# Substitutions in a minibinder directed at a Bacillota helix-turn-helix protein

The target is a helix-turn-helix domain-containing protein from Bacillota, and the sequence used may represent only one domain.

Target sequence: MFAKIGFRIKQARINAQITQDTLAELIGCSTSFISRLECGKVSTSLETLLNISQVLNIGLEELLCDFLNFPDSVQTPTSYQILQIVNSLTPQQQSIVLQHLQGLLHWTE

The site considered here comprises helical residues F2, I5, L46, E47, L49, L50, Q54, L60, E61, L64 and S88, together with loop residues M1, T44, S45 and F67 to F70. The binder is an 80-residue helical miniprotein that initially has no reliably modelled position on the target.

Starting binder: SLEEVLEELLKTLRKLLKEEKDEELRRIIRAMIVVVRFIQRINREGGDEEALAIGMSWLDELFEMYRKVYEEKEKEKESS

Predicted starting complex, target first:
Amino acid sequence: MFAKIGFRIKQARINAQITQDTLAELIGCSTSFISRLECGKVSTSLETLLNISQVLNIGLEELLCDFLNFPDSVQTPTSYQILQIVNSLTPQQQSIVLQHLQGLLHWTE
Amino acid sequence: SLEEVLEELLKTLRKLLKEEKDEELRRIIRAMIVVVRFIQRINREGGDEEALAIGMSWLDELFEMYRKVYEEKEKEKESS
């Protein structure tokens, strides 16, 4: 997880043309912490990630982009209707609906 | 199910973002959307309970941040 986030922090920092020392100074941490964070060797709080994104003038989505590339659930009138139906079902009925949907997905491949 | 809750939350956040004009609040809403999508990915992949817990904690922090900023903006309107 943090290896991918760290890579994106590094890329954003390089794109902003600043050093690890400068980034550490701007967010109020040690250069050693920035180095470990960029290598994915340490986890960090959301507050730190938001601060980094603000300092580098990018959105949080750029730092997390490797986790955001998958088929979106499109909020259409049809998908809303499906959710309303599913929400009215028992857990057992929901399991049956899931099984049928998985079959349909294979059909549309 | 958690997937259904996350999808409904995402729909609500996207609607809220369309209606919100305050840029500071909009920034927090965008971050919420990103974190919800992050949680969706981890939930769909399964087996990484630590990452799921981290994502839920991040979302909690964002809701707290939103509430604080929203209350500050409402106080500014009342004192103007």

All structures and binding effects are computational predictions, not experimental measurements. Substitutions always refer to the binder, and each round is built on and compared with the best design so far.

## Round 1

R14→V + E61→V replaces charged residues in helices 1 and 3, neither with assignable contacts. Our model estimates that the pair diminishes binding. The placement remains uncertain, leaving no structural explanation, and the starting design stays.

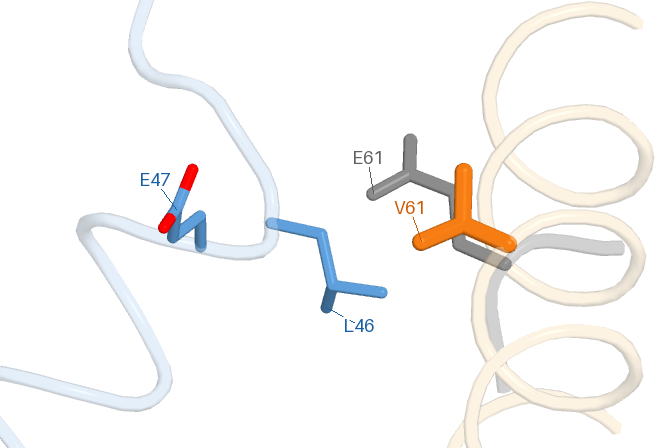
E61→V near target L46 and E47, with the old side chain gray, the new one orange and target residues blue. Dashes in these pictures mark polar contacts in a single prediction; a bond that most other predictions lack is treated as absent in the text.

## Round 2

E7→D + R14→M alters helix 1, where neither original residue has a known partner. Introduced into the binder, the pair gives a predicted affinity that is roughly conserved. No dependable binding mode emerges, and neither change is kept.

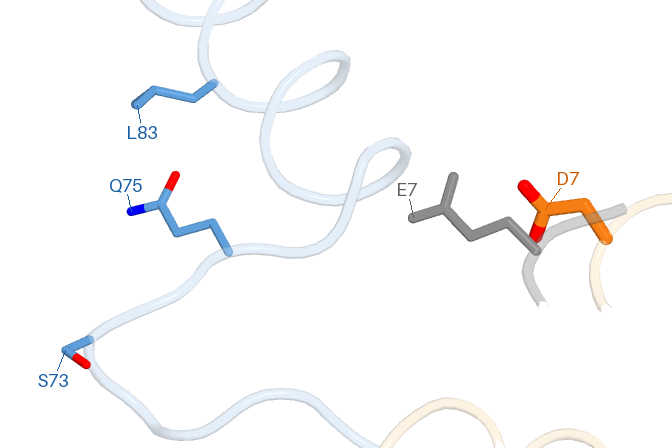
E7→D with target S73, Q75 and L83.

## Round 3

Q40→M + R41→N changes neighbors in helix 2, again without defined contacts. The model output is improved binding to the target. The binder now has a credible placement: M40 rests against target F70, while N41 touches target F67, N69 and F70 and hydrogen-bonds to N69 and the F67 backbone. A short amide plausibly suits this loop's exposed polar groups, although either substitution could contribute. Both are carried forward.

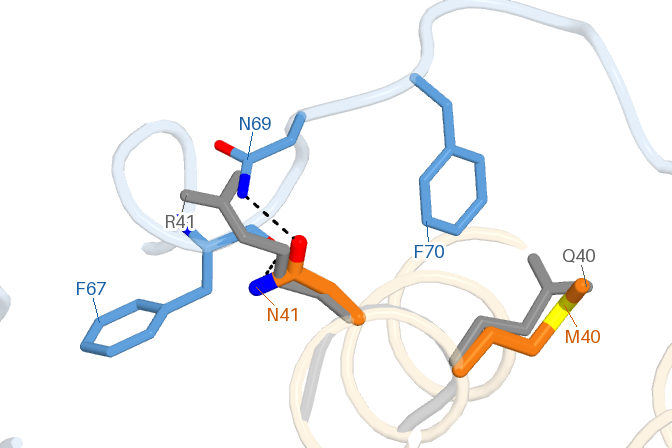
Q40→M + R41→N with target F67, N69 and F70, the old binder overlaid on the new pose.

## Round 4

F38→M + Y66→V removes two aromatic rings. In helix 2, F38 contacts target M1 and F67; in helix 3, Y66 has no persistent partner. The predicted effect on binding is an improvement. The binder repositions, M38 adds target L64, and binder V35 and W58 reach target L46 and M1, respectively. V66 makes no lasting contact. Flexible methionine may fit this hydrophobic patch better than a rigid ring. Both are retained.

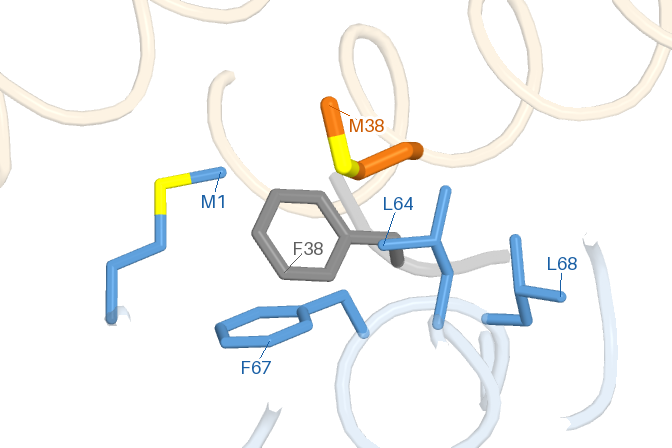
F38→M with target M1, L64, F67 and L68.

## Round 5

R37→I + R44→Y replaces two helix 2 arginines, the first lying against target L68 and the second lacking a regular contact. Our model estimates that the pair weakens binding. I37 still meets L68 and Y44 finds target P71, but the binder moves. The new hydrophobic groups may favor a poorer placement, and the pair is dropped.

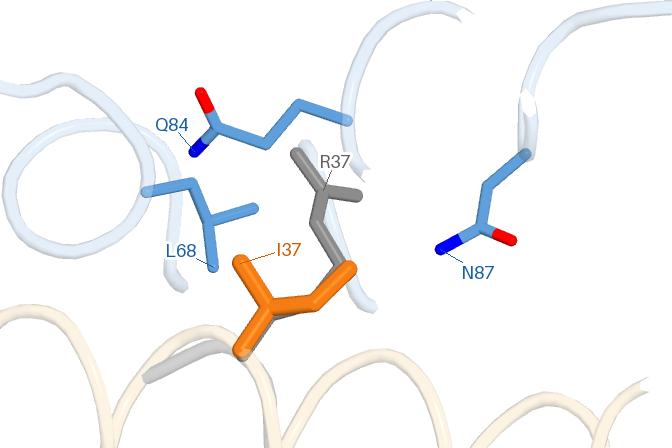
R37→I with target L68, Q84 and N87, the old binder overlaid on the new pose.

## Round 6

V35→W + R44→I enlarges the helix 2 valine touching target L46 and replaces the unengaged arginine. Predicted affinity is severely compromised. W35 and I44 end up at target L101 and S88, helix 1 meets target L101, L104 and L105, and binder M38 loses target L64 and F67. Tryptophan is probably too large for the original site. Neither is kept.

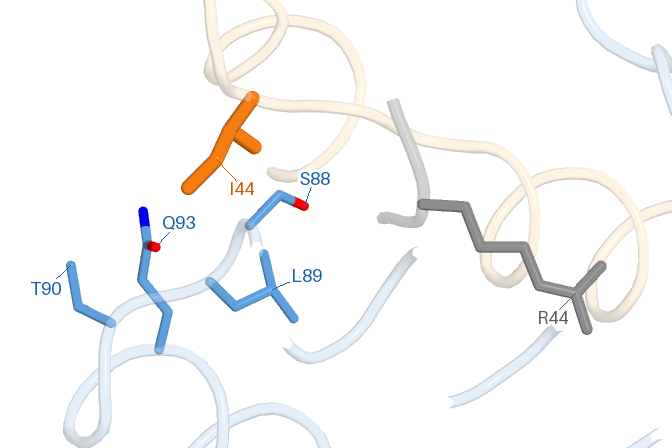
R44→I with target S88, L89, T90 and Q93, the old binder overlaid on the new pose.

## Round 7

E61→D + L62→F changes two helix 3 residues at target L46: E61 hydrogen-bonds to its backbone and L62 leans against it. The model output is impaired binding. F62 adds target L50 and binder R27 reaches target Q54, but D61 loses steady contact. The larger ring may hold its neighbor away from the backbone. The pair is discarded.

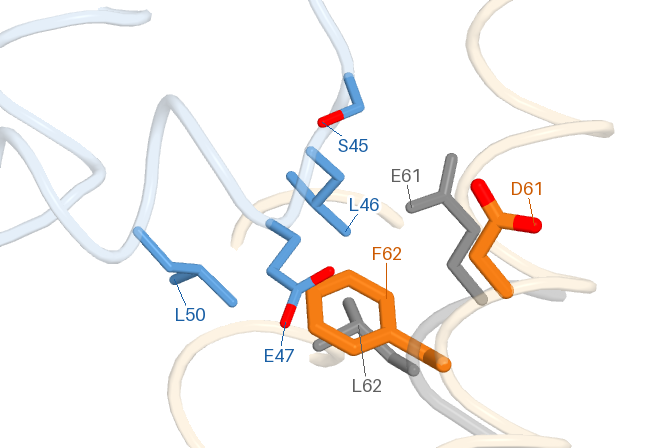
E61→D + L62→F with target S45, L46, E47 and L50.

## Round 8

V35→I + I54→W enlarges residues touching target L46 from helix 2 and target M1 from helix 3. The computed effect on binding is about neutral. I35 keeps L46, and W54 extends from M1 to target F2 and S43. Binder N41 gains target L68 and W58 gains target I5, while V34 loses L68. Both larger side chains seem tolerated, but neither is adopted.

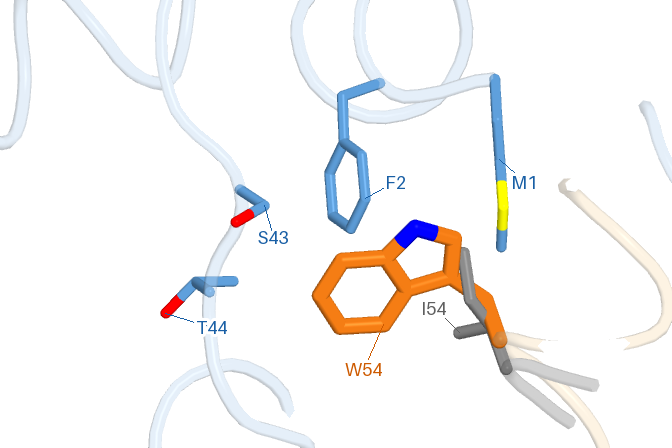
I54→W with target M1, F2, S43 and T44.

## Round 9

V35→F + R37→F puts rings at the helix 2 positions contacting target L46 and L68. Our model estimates that binding falls sharply. The binder can no longer be placed reliably. Crowding at position 35 would agree with round 6, though F37 may contribute. Both are rejected.

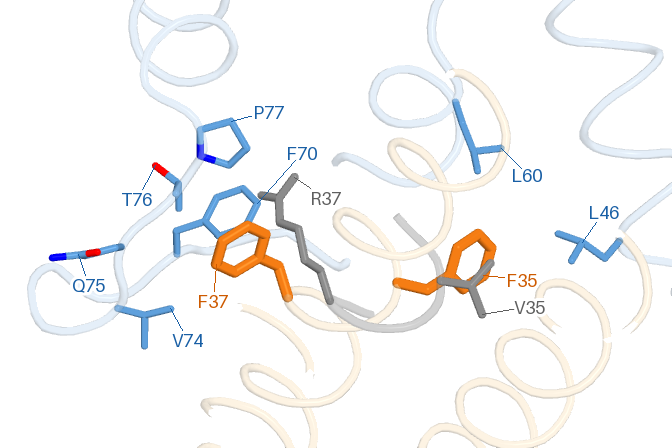
V35→F + R37→F with target L46, L60, F70 and V74 to P77.

## Round 10

V35→Y + A51→V replaces the valine at target L46 and a helix 3 alanine that grazes target M1. The pair gives a greatly reduced predicted affinity and is set aside. The placement again becomes uncertain. With three different accompanying substitutions, aromatics at position 35 have fared very poorly, suggesting limited room beside L46.

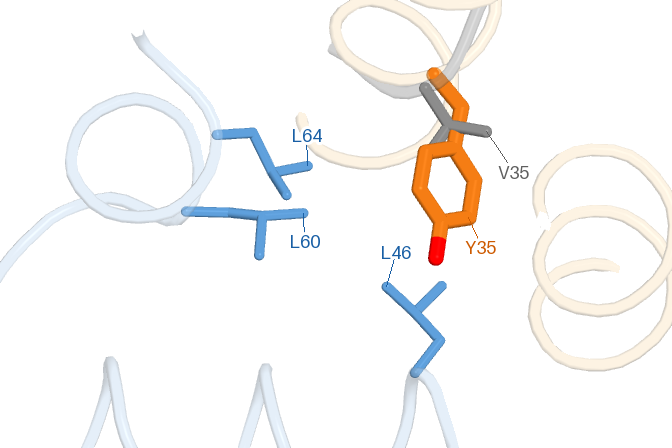
V35→Y with target L46, L60 and L64, the variant overlaid on the earlier design's pose.

## Round 11

A51→E + L62→G lengthens the alanine skimming target M1 and removes the side chain resting on target L46. The model output is stronger binding. E51 contacts M1 more fully, whereas G62 only brushes L46. Binder A31 gains target L50, I54 gains target F2, and W58 hydrogen-bonds to the target T44 backbone; W58 loses M1 and binder M65 loses L50. Less bulk at position 62 may let helix 3 settle more favorably, while glutamate offers greater reach. Both are carried forward.

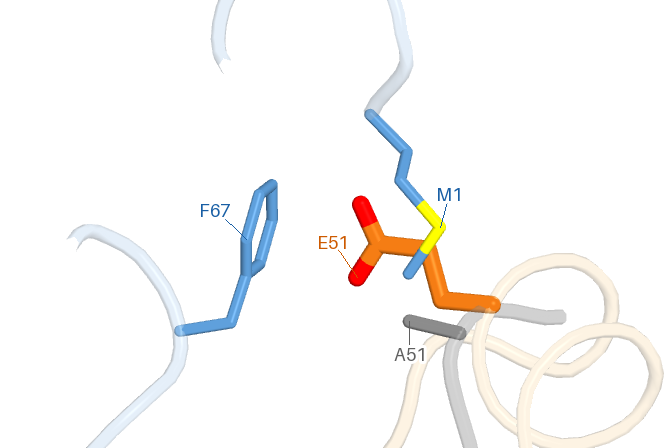
A51→E with target M1 and F67.

## Round 12

V34→D + R44→L changes a helix 2 valine nestled against target L60, E61 and L68, along with the unengaged arginine. The predicted effect is a reduction in binding. D34 loses both leucines and sits near the negative charge of target E61, where repulsion is likely. The binder shifts, with L44 meeting target F70, P77, Y80 and Q81 and helix 1 reaching target D72 and P77. Neither substitution is retained.

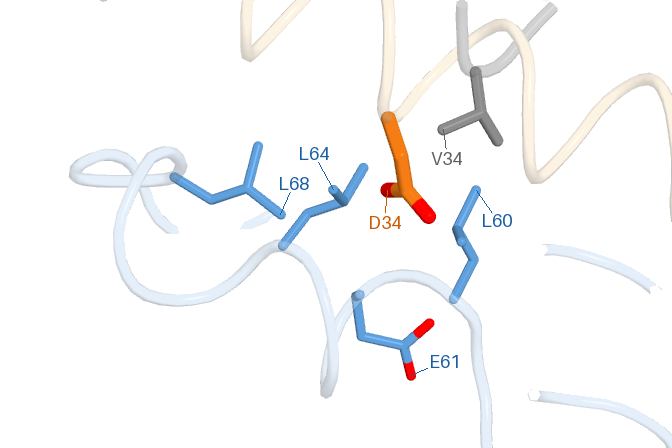
V34→D with target L60, E61, L64 and L68.

## Round 13

R27→T + E61→D shortens two side chains. R27, in helix 2, hydrogen-bonds to target Q54; binder E61 touches target S45 and L46 and bonds to the L46 backbone. Our model estimates that binding is essentially unchanged. T27 contacts target L50 instead, and binder I42 gains target F67. D61 preserves the backbone bond, so aspartate can serve here when its neighbor is glycine. The best design so far stands.

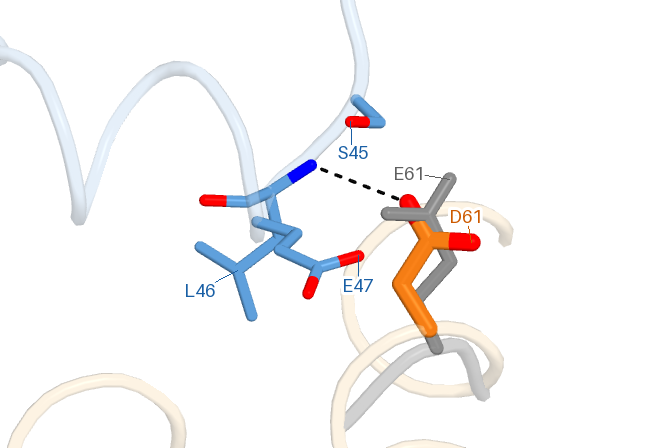
E61→D with target S45, L46 and E47.

## Round 14

E51→A + E61→T removes the helix 3 carboxylates at target M1 and at target S45 and L46. Predicted affinity is compromised. A51 makes only marginal contact with M1, and T61 touches L46 without the hydrogen bond. Either loss could outweigh the gains elsewhere, which include binder V34 meeting target L64. Both glutamates stay.

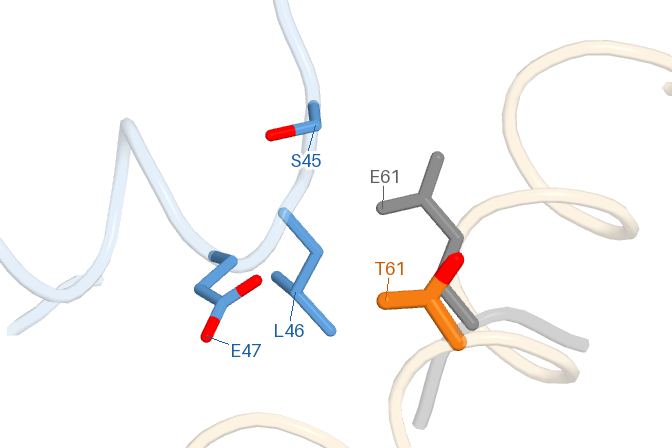
E61→T with target S45, L46 and E47.

## Round 15

E23→R + R27→I alters early helix 2, where E23 has no stable partner and R27 bonds to target Q54. The model output is improved binding. I27 lies against target L50, R23 remains unengaged, and binder R37 gains a hydrogen bond to the target N69 backbone. Isoleucine may cover the leucine better than threonine did, though an indirect effect of R23 is possible. Both are kept.

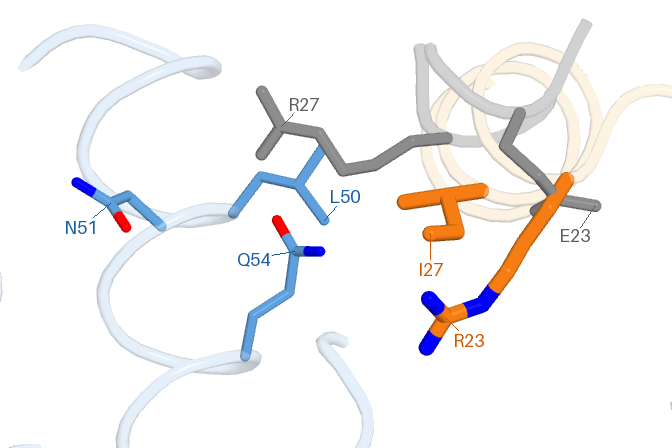
E23→R + R27→I with target L50, N51 and Q54.

## Round 16

M38→F + N41→M changes the methionine contacting target L64 and F67 and the asparagine that touches target F67 and L68 and bonds to the F67 backbone. The computed effect is a large reduction in binding. F38 adds target M1, but M41 keeps only a nonpolar contact with F67. Binder V34 loses L68, and R37 loses its bond to target N69. A weakened hold on the loop is a likely cause, and the pair is dropped.

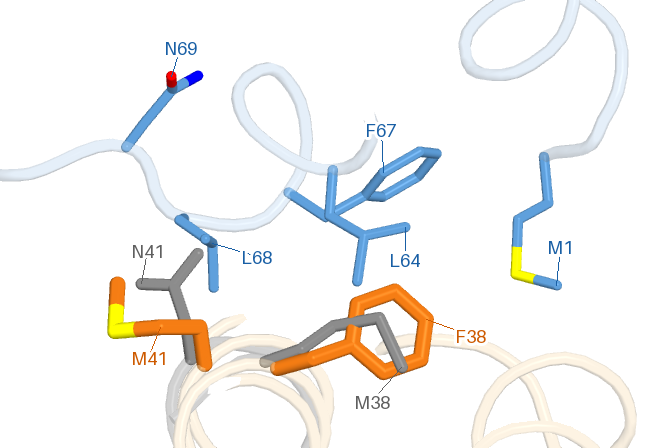
M38→F + N41→M with target M1, L64, F67, L68 and N69.

## Round 17

R37→L + N41→F replaces the residues bonded to the backbone of target N69 and F67, both of which also touch target L68. Our model estimates that binding diminishes. L37 makes only glancing contacts, while F41 spreads across F67, L68 and N69. Neither side chain can donate a hydrogen bond, and the added nonpolar contact apparently does not compensate. Neither is adopted.

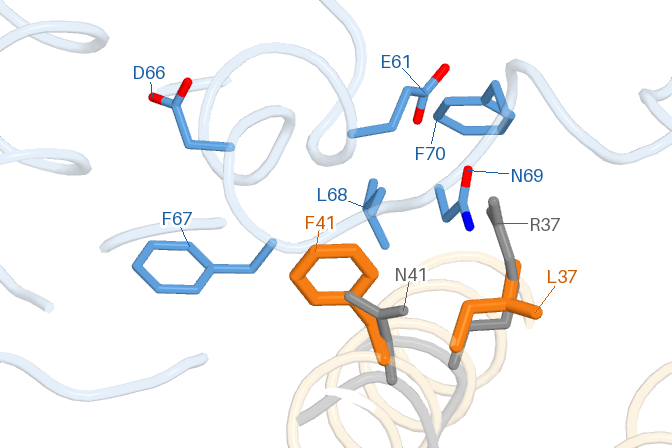
R37→L + N41→F with target E61 and D66 to F70.

## Round 18

W58→I + M65→H alters helix 3. W58 contacts target F2, S45, L46, L49 and L64 and bonds to the T44 backbone, while M65 touches target E47. Predicted affinity is far lower. H65 keeps E47, but I58 retains only L46, and binder E51 and E61 lose their packing against target M1 and L46. Isoleucine probably leaves much of the tryptophan's space empty, and it cannot supply the hydrogen bond. The pair is rejected.

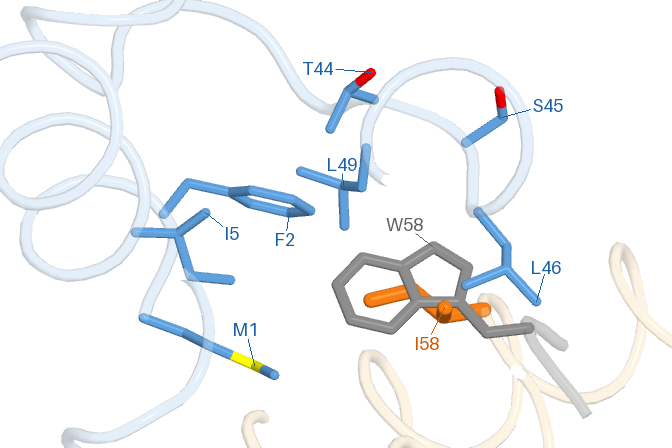
W58→I with target M1, F2, I5, T44, S45, L46 and L49.

## Round 19

R26→L + M38→H changes a helix 2 arginine that just reaches target S88 and the methionine at target L64 and F67. The model output is greatly impaired binding. L26 has no lasting contact, and H38 trades L64 for target M1. The binder shifts, and V34 and R37 lose the same loop interactions as in round 16, suggesting that a ring fits poorly at position 38. Neither change is kept.

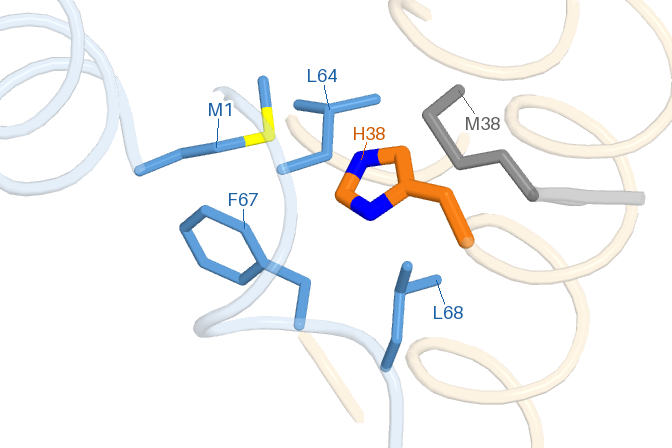
M38→H with target M1, L64, F67 and L68.

## Final design and target preferences

The best design overall comes from round 15 and carries E23→R, R27→I, F38→M, Q40→M, R41→N, A51→E, L62→G and Y66→V. It has a confidently modelled interface and far better predicted binding than the start.

Final binder: SLEEVLEELLKTLRKLLKEEKDRELRIIIRAMIVVVRMIMNINREGGDEEELAIGMSWLDEGFEMVRKVYEEKEKEKESS

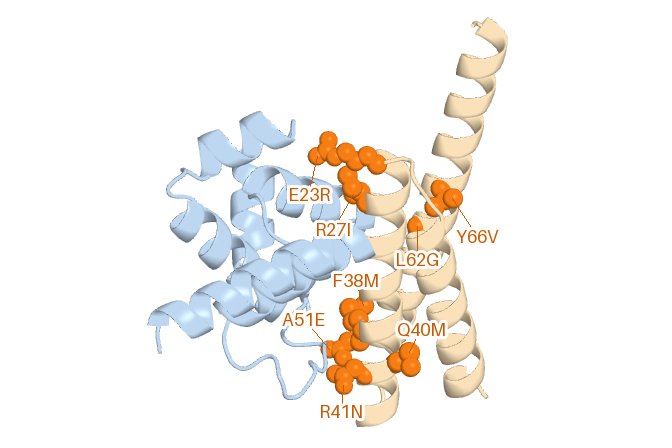
The final complex, with the target pale blue, the binder pale orange and side chains that differ from the start as orange spheres.

Because substitutions came in pairs, individual preferences remain inferences. On binder helix 2, the predictions favor aliphatic side chains against the target's leucines: I27 and A31 at L50, V34 at L60 and L68, and valine or isoleucine at position 35 against L46. Flexible M38 suits target L64 and F67, while binder R37 and N41 donate hydrogen bonds to the backbone of the F67 to N69 loop.

On helix 3, they favor W58, which spans target F2, L46, L49 and L64 and bonds to T44. Binder E51 and I54 cover target M1, a carboxylate at position 61 engages the target L46 backbone, and little bulk is preferred at position 62.

The predictions disfavor rings at binder positions 35 and 38, a negative charge at 34, a smaller residue at 58, and loss of the donors at 37 and 41. Hydrophobic replacements for R44 also warrant caution, since each accompanied a shifted binder and weaker predicted binding.